# Mutations in a nanobody directed at a Flavobacteriaceae peptidylprolyl isomerase

The starting design is a 122-residue nanobody (VHH) that has no reliably modelled position on its target, a peptidylprolyl isomerase from Flavobacteriaceae. All structures and binding effects described here are computed, and none has been measured.

Target sequence, which may cover only one domain: MVKNYIIVLFVLAFSSSSLSQNLEESQAKDITDQMALALSLTEIEKEKVYQIHLKRFQDVNQIRKQYLDKPKMLNAELKKVFNRLYGKLKEALGEEKMRQWAIYKQNN

Starting nanobody sequence: AVQLQASGGGFVQPGGSLRLSCAASGFTSSNGGIGWFRQAPGKEREFVSYIEANNGITYYEDSVKGRFTISRDNSKNTVYLQMNSLRAEDTATYYCAAYSFLNDGAIVKVYWGQGTQVTVSS

This is the structural model for those sequences.
Amino acid sequence: MVKNYIIVLFVLAFSSSSLSQNLEESQAKDITDQMALALSLTEIEKEKVYQIHLKRFQDVNQIRKQYLDKPKMLNAELKKVFNRLYGKLKEALGEEKMRQWAIYKQNN
Amino acid sequence: AVQLQASGGGFVQPGGSLRLSCAASGFTSSNGGIGWFRQAPGKEREFVSYIEANNGITYYEDSVKGRFTISRDNSKNTVYLQMNSLRAEDTATYYCAAYSFLNDGAIVKVYWGQGTQVTVSS
Repeated sequence: MVKNYIIVLFVLAFSSSSLSQNLEESQAKDITDQMALALSLTEIEKEKVYQIHLKRFQDVNQIRKQYLDKPKMLNAELKKVFNRLYGKLKEALGEEKMRQWAIYKQNN
Repeated sequence: AVQLQASGGGFVQPGGSLRLSCAASGFTSSNGGIGWFRQAPGKEREFVSYIEANNGITYYEDSVKGRFTISRDNSKNTVYLQMNSLRAEDTATYYCAAYSFLNDGAIVKVYWGQGTQVTVSS
């Protein structure tokens, strides 16, 4: 009986510590849904774009934690993440959809 | 223009407490946050704490964890640093800083406030 309660407490503690992961997933879903609508993405493209954005938000959070004390380095590391983001999105979607996305962002 | 006003510093004995305030004006809190740095004479400025505007996630330098608590009041655009169990090595000028993440988070711009003195001495 006591052992079962201890197991439940550990599971609840781990569940509460995953709130930041849920936020990254929500952010990735939101931008992916926006891109899917704007660019008429296929389901295959949508899944690729989601994974790319999920990784981007995870990397951004790690870099912010690591470089908050050094804003110039923070800027440099964020630039690297967003260059990789652009490259991976271009690989998944092609140049034409990337141009359409850039135009969409300017108008919205 | 972004303006930050830090206040709440003072003299306190070891083990005492102080609460610092950082009032922000002209700063939109979306996709950014406010943090605290400190600098003792002859030392480099060091990070103390930071709170994200949108989600309230907090960050602490290791030497202040468990003693300092950062919080915010969005209705007043104010961030607080509750400093408990103060030690002589916490003596420094404390600065608040506002981080704004632009271009979908690809660029950070940091705005600095004027400092407030914290002195911990017997």

Residues are numbered sequentially along each chain, not by an antibody scheme. Each step mutates the baseline, the best design up to that point, and is compared with it.

## Step 1: Y to R at position 99

With Y to R at position 99 in place, predicted binding falls. This CDR3 mutation exchanges an aromatic ring for a flexible, positively charged side chain. Neither design is placed firmly enough to identify a lost contact, and Y99 stays.

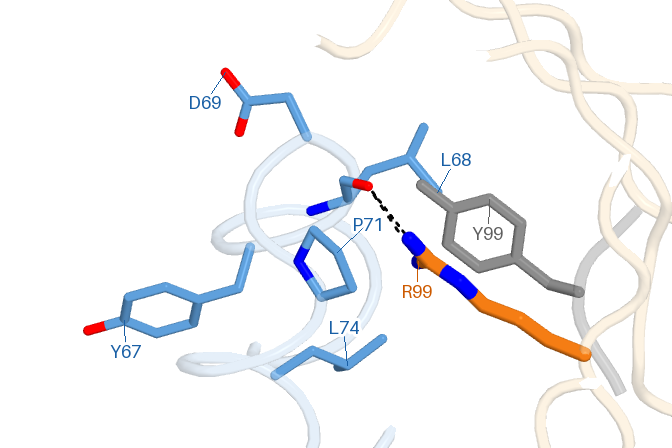
Y to R at position 99, with the old side chain in gray, the new one in orange and target residues Y67, L68, D69, P71 and L74 in blue. In every panel, a dashed line is a polar contact in that particular model; the description keeps to bonds found in a majority of the models.

## Step 2: Y to T at position 99

Judged against the baseline, Y to T at position 99 confers diminished predicted binding. Threonine keeps a hydroxyl group but lacks the reach and flat surface of tyrosine. The pose remains uncertain, and the mutation is dropped.

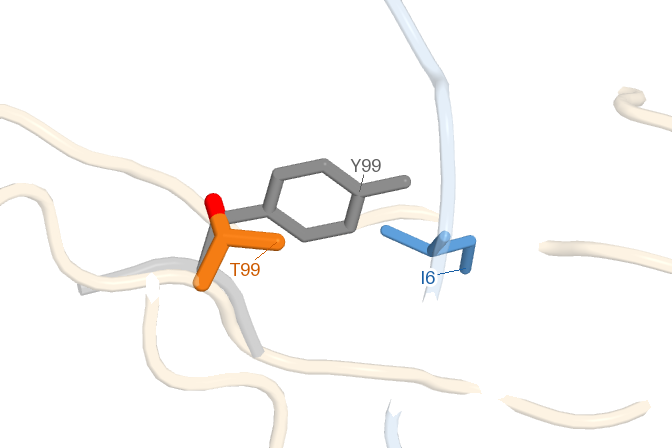
Y to T at position 99, with the old binder laid onto the new pose and target I6 drawn.

## Step 3: Y to K at position 99

Introducing Y to K at position 99 is expected to lower binding. There are no dependable contacts to interpret, but lysine, like arginine, suggests that length and positive charge cannot replace the ring. The baseline stands.

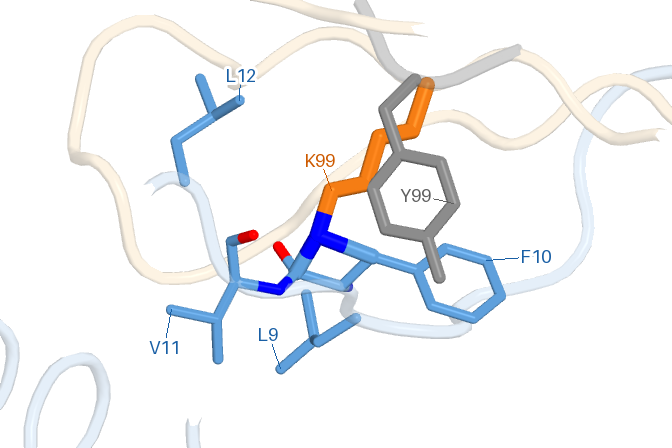
Y to K at position 99, with the old binder overlaid on the new pose beside target L9, F10, V11 and L12.

## Step 4: V to I at position 110

Introduced into the baseline, V to I at position 110 produces essentially no change in computed binding. The mutation adds one carbon to a branched, hydrophobic CDR3 side chain and leaves the pose unresolved. V110 is retained.

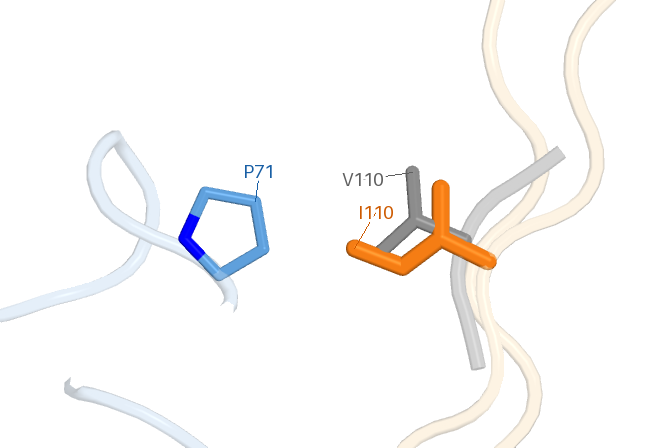
V to I at position 110, shown with target P71.

## Step 5: Y to V at position 99

If the binder takes on Y to V at position 99, its engagement with the target will likely be impaired. The placement is again unreliable, though the result suggests that hydrophobicity alone is insufficient here. Valine is not adopted.

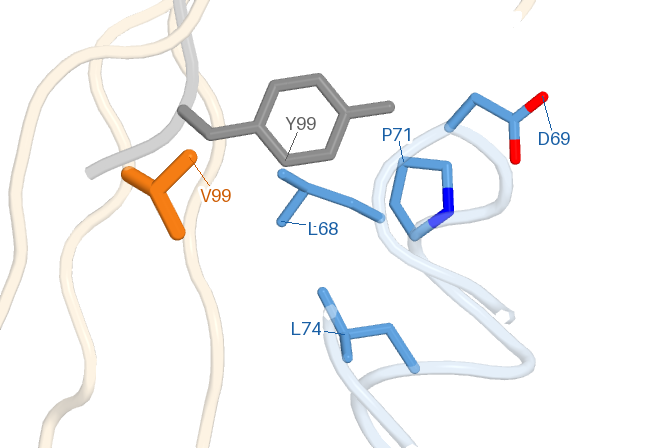
Y to V at position 99, shown with target L68, D69, P71 and L74.

## Step 6: Y to V at position 50

With Y to V at position 50 in place, modelled binding falls. This CDR2 position loses both its ring and its hydroxyl, and without a settled pose their contributions cannot be separated. Y50 stays.

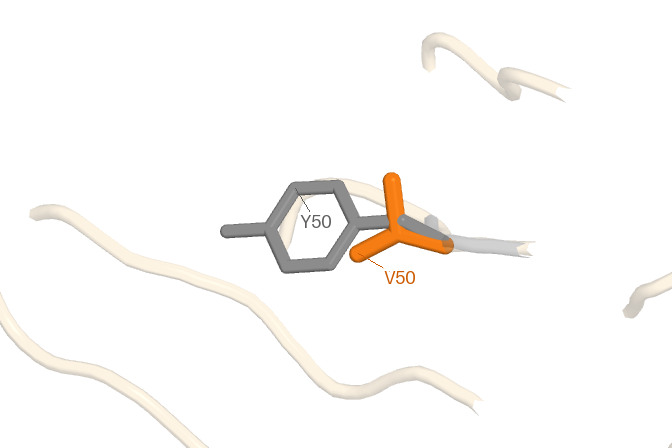
Y to V at position 50, with the old binder laid onto the new pose and no target residue near enough to draw.

## Step 7: Y to G at position 99

Relative to the baseline, Y to G at position 99 confers weaker predicted binding, and it is discarded. Glycine removes the side chain and loosens the backbone. No trustworthy contacts are available, but losses with charged, polar, aliphatic and minimal replacements point to a need for something tyrosine supplies, plausibly its ring.

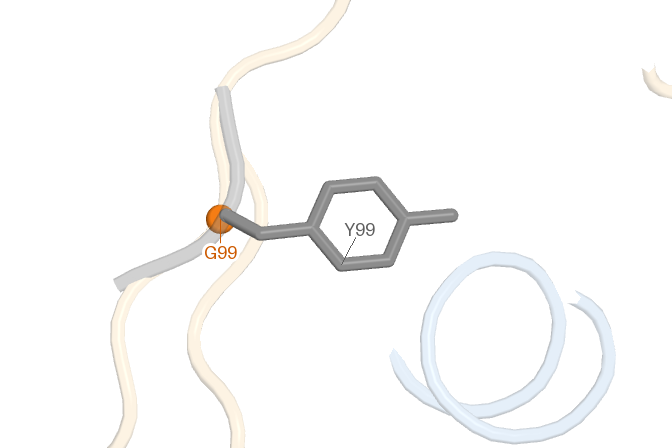
Y to G at position 99, with the old binder overlaid on the new pose and no target residue within drawing range.

## Step 8: I to E at position 107

Introducing I to E at position 107 is predicted to raise binding, and this design becomes the baseline. The nanobody now takes a credible pose, in which E107 of CDR3 only grazes target N75. So slight a contact does not explain the gain. One possibility is that a polar side chain suits the edge of this interface better than hydrophobic isoleucine does.

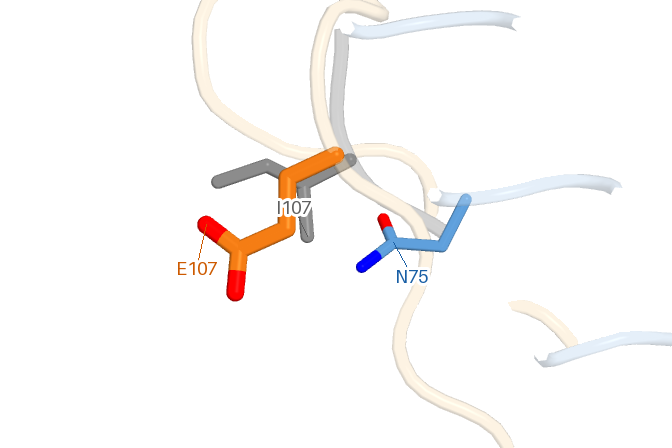
I to E at position 107, shown with target N75.

## Step 9: V to N at position 108

Introduced into the baseline, V to N at position 108 produces a large loss in predicted binding. V108 in CDR3 rests against target L74 and N75, and its backbone forms a hydrogen bond to N75. With asparagine, the nanobody can no longer be placed reliably. A polar amide is probably a poor neighbor for leucine, and valine's branching may also help hold the backbone in position. V108 is kept.

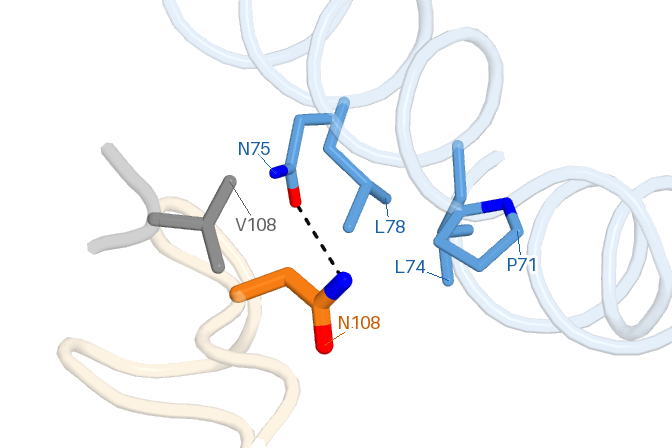
V to N at position 108, shown with target P71, L74, N75 and L78.

## Step 10: F to L at position 101

If the binder takes on F to L at position 101, its engagement is expected to be impaired. The CDR3 phenylalanine lies against target R64, L74 and L78, whereas the leucine variant has no well-defined pose. Leucine is also hydrophobic, so the size and flat face of the ring likely matter for spanning these residues. F101 remains.

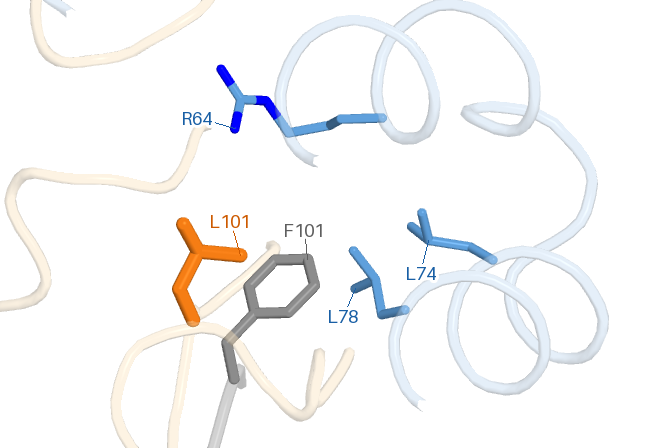
F to L at position 101, shown with target R64, L74 and L78.

## Step 11: D to G at position 104

With D to G at position 104 in place, predicted binding stays about level. This CDR3 residue hydrogen-bonds to target R56 through its backbone, and glycine preserves that bond. The acidic side chain thus appears dispensable, but the baseline keeps D104.

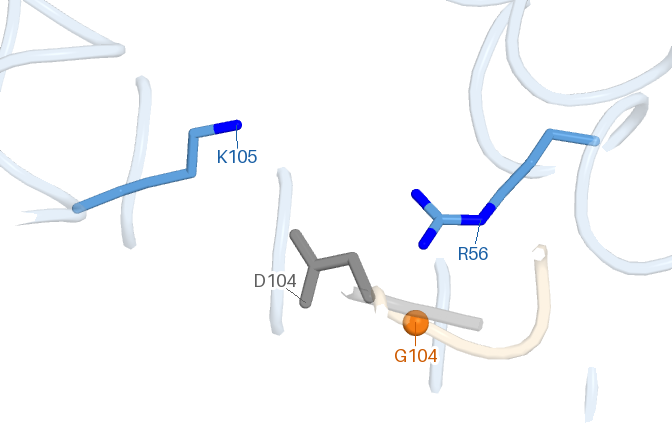
D to G at position 104, shown with target R56 and K105.

## Step 12: V to Q at position 108

Judged against the baseline, V to Q at position 108 confers sharply diminished binding in the model, and it is dropped. Valine's packing on target L74 and N75 and its backbone bond to N75 give way to an uncertain pose. Glutamine reaches farther than asparagine yet also incurs a large loss, suggesting that the site favors a compact, nonpolar side chain.

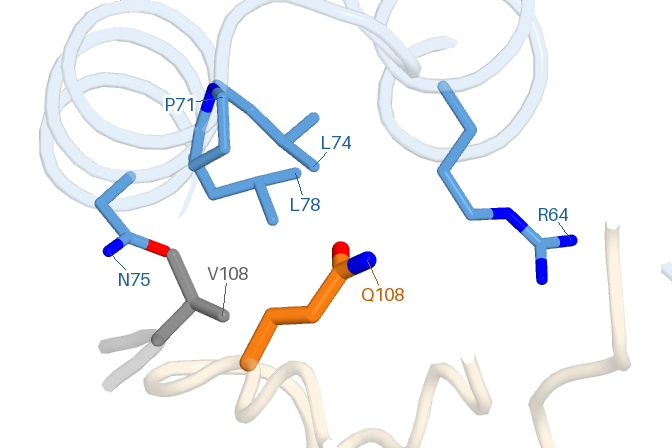
V to Q at position 108, shown with target R64, P71, L74, N75 and L78.

## Step 13: E to N at position 107

Introducing E to N at position 107 is predicted to leave binding roughly intact. Asparagine, like glutamate, only brushes target N75. The earlier gain therefore seems not to require a negative charge, and may reflect the exchange of isoleucine for a polar residue. E107 is carried forward.

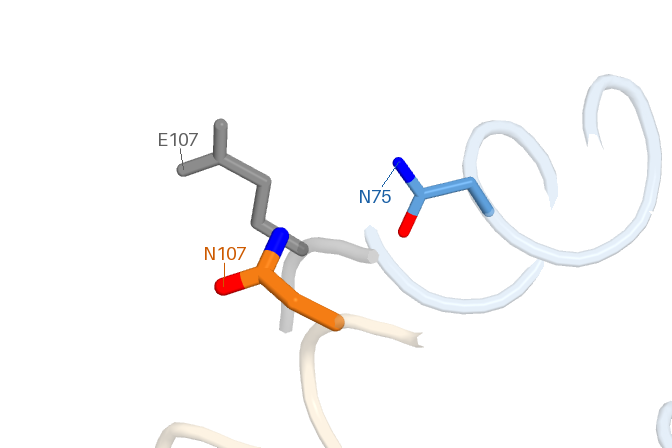
E to N at position 107, shown with target N75.

## Step 14: N to D at position 31

Introduced into the baseline, N to D at position 31 produces a gain in predicted binding. N31 in CDR1 makes marginal contact with target R64, whereas D31 forms a salt bridge with it. Because the two side chains are nearly the same shape, the added negative charge is the likely cause. The baseline now carries D31 and E107.

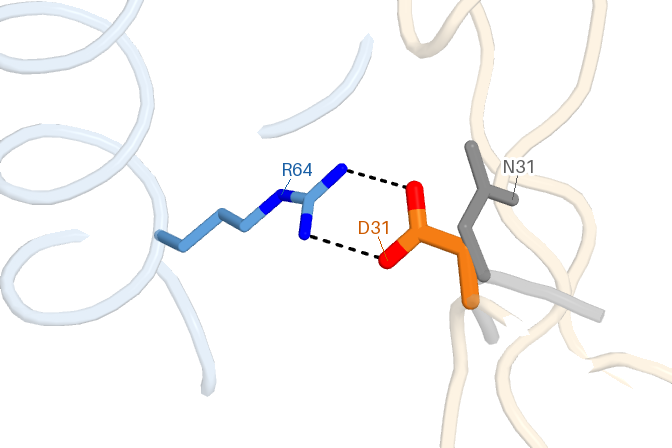
N to D at position 31, shown with target R64.

## Step 15: D to G at position 104

If the updated baseline takes on D to G at position 104, its engagement will likely be preserved. The backbone hydrogen bond to target R56 again survives. This time the pose shifts and binder Y59 loses its packing against target K65, with no evident net cost. D104 stays.

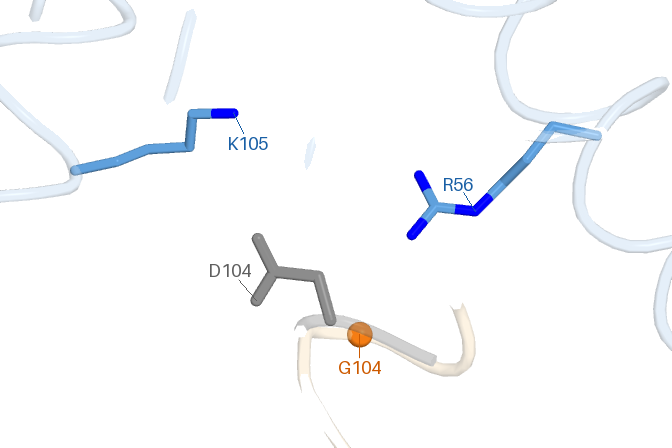
D to G at position 104, drawn beside target R56 and K105.

## Step 16: Y to N at position 50

With Y to N at position 50 in place, computed binding falls steeply. Y50 sits against target L68, and the asparagine variant lacks a dependable pose. Together with the earlier loss for valine, this suggests that covering L68 takes a broad side chain, which neither smaller residue provides. Y50 is retained.

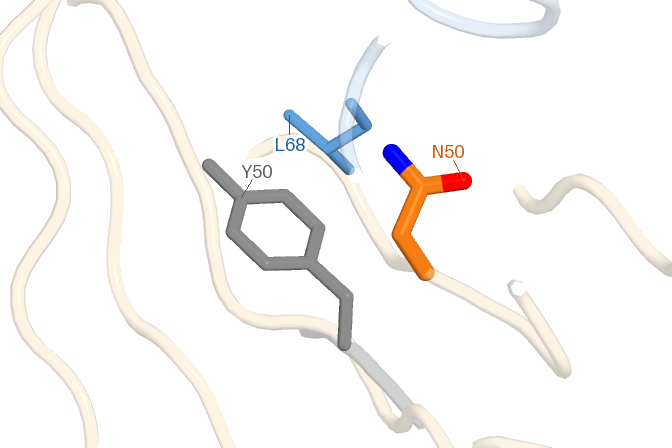
Y to N at position 50, shown with target L68.

## Step 17: A to F at position 106

Judged against the baseline, A to F at position 106 confers improved predicted binding. The CDR3 alanine contacts only target F82. With phenylalanine the pose shifts, and the side chain meets target R56, V81, F82 and L85. The ring probably covers a hydrophobic helical surface that a methyl group leaves largely exposed, and aromatic faces also pair well with arginine. F106 joins the baseline.

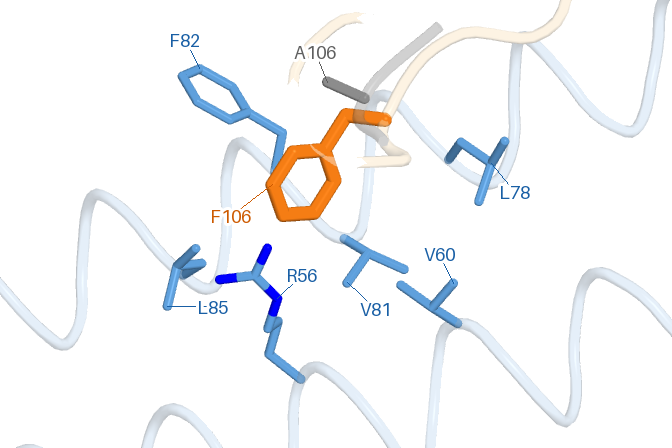
A to F at position 106, shown with target R56, V60, L78, V81, F82 and L85.

## Step 18: N to S at position 55

Introducing N to S at position 55 is expected to leave binding much as it is. Neither residue makes a persistent target contact from this CDR2 position, which fits a neutral exchange between small polar side chains. N55 stays.

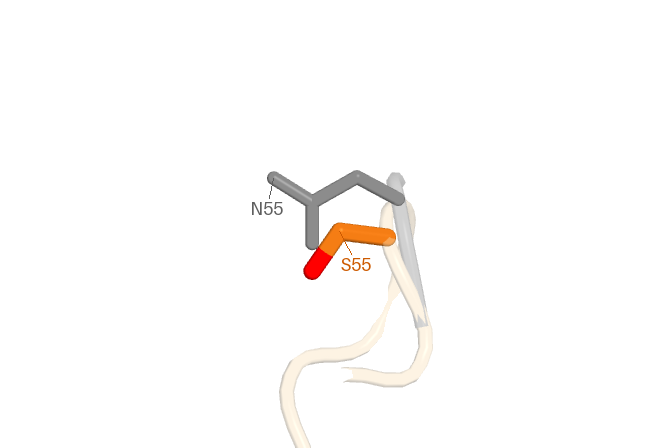
N to S at position 55, with no target residue close enough to draw.

## The design with D31, F106 and E107

The best design overall combines N to D at position 31, A to F at position 106 and I to E at position 107. Its predicted binding is far better than that of the starting design, and its interface is modelled with moderate confidence.

Final nanobody sequence: AVQLQASGGGFVQPGGSLRLSCAASGFTSSDGGIGWFRQAPGKEREFVSYIEANNGITYYEDSVKGRFTISRDNSKNTVYLQMNSLRAEDTATYYCAAYSFLNDGFEVKVYWGQGTQVTVSS

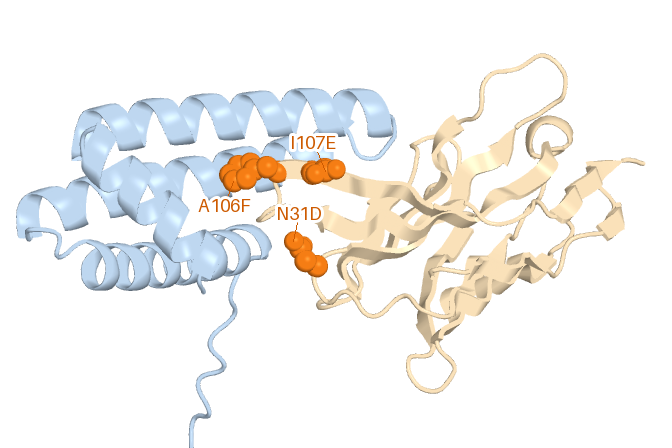
The whole final complex, with the target in pale blue, the binder in pale orange and the side chains that differ from the start as orange spheres.

## What the target favors

The modelled site is a mostly helical surface where hydrophobic residues lie among basic ones, and the predictions favor covering it with aromatic side chains. Binder F106 lies on target V81, F82 and L85, binder F101 on target R64, L74 and L78, and binder Y50 on target L68. Binder Y99 packs against target L68 and L74 and hydrogen-bonds to the L68 backbone, which may explain its sensitivity, although its replacements all precede a reliable pose. Compact nonpolar residues complete this core, with binder V108 on target L74 and N75 and binder V110 on target P71.

Binder F37, F47 and Y59 add packing along the target stretch from K65 to P71, while framework E61 sits near the like-charged target D69. These binder positions are untested, so their importance is unknown.

Among the polar positions, the predictions favor an acidic residue at binder position 31 to pair with target R64, and glutamate or asparagine at position 107. Position 104 engages target R56 through its backbone and tolerates glycine. The predictions argue against replacing the rings at binder positions 50, 99 and 101 with nonaromatic side chains, and most strongly against polar amides at positions 50 and 108, where the binder meets target leucines.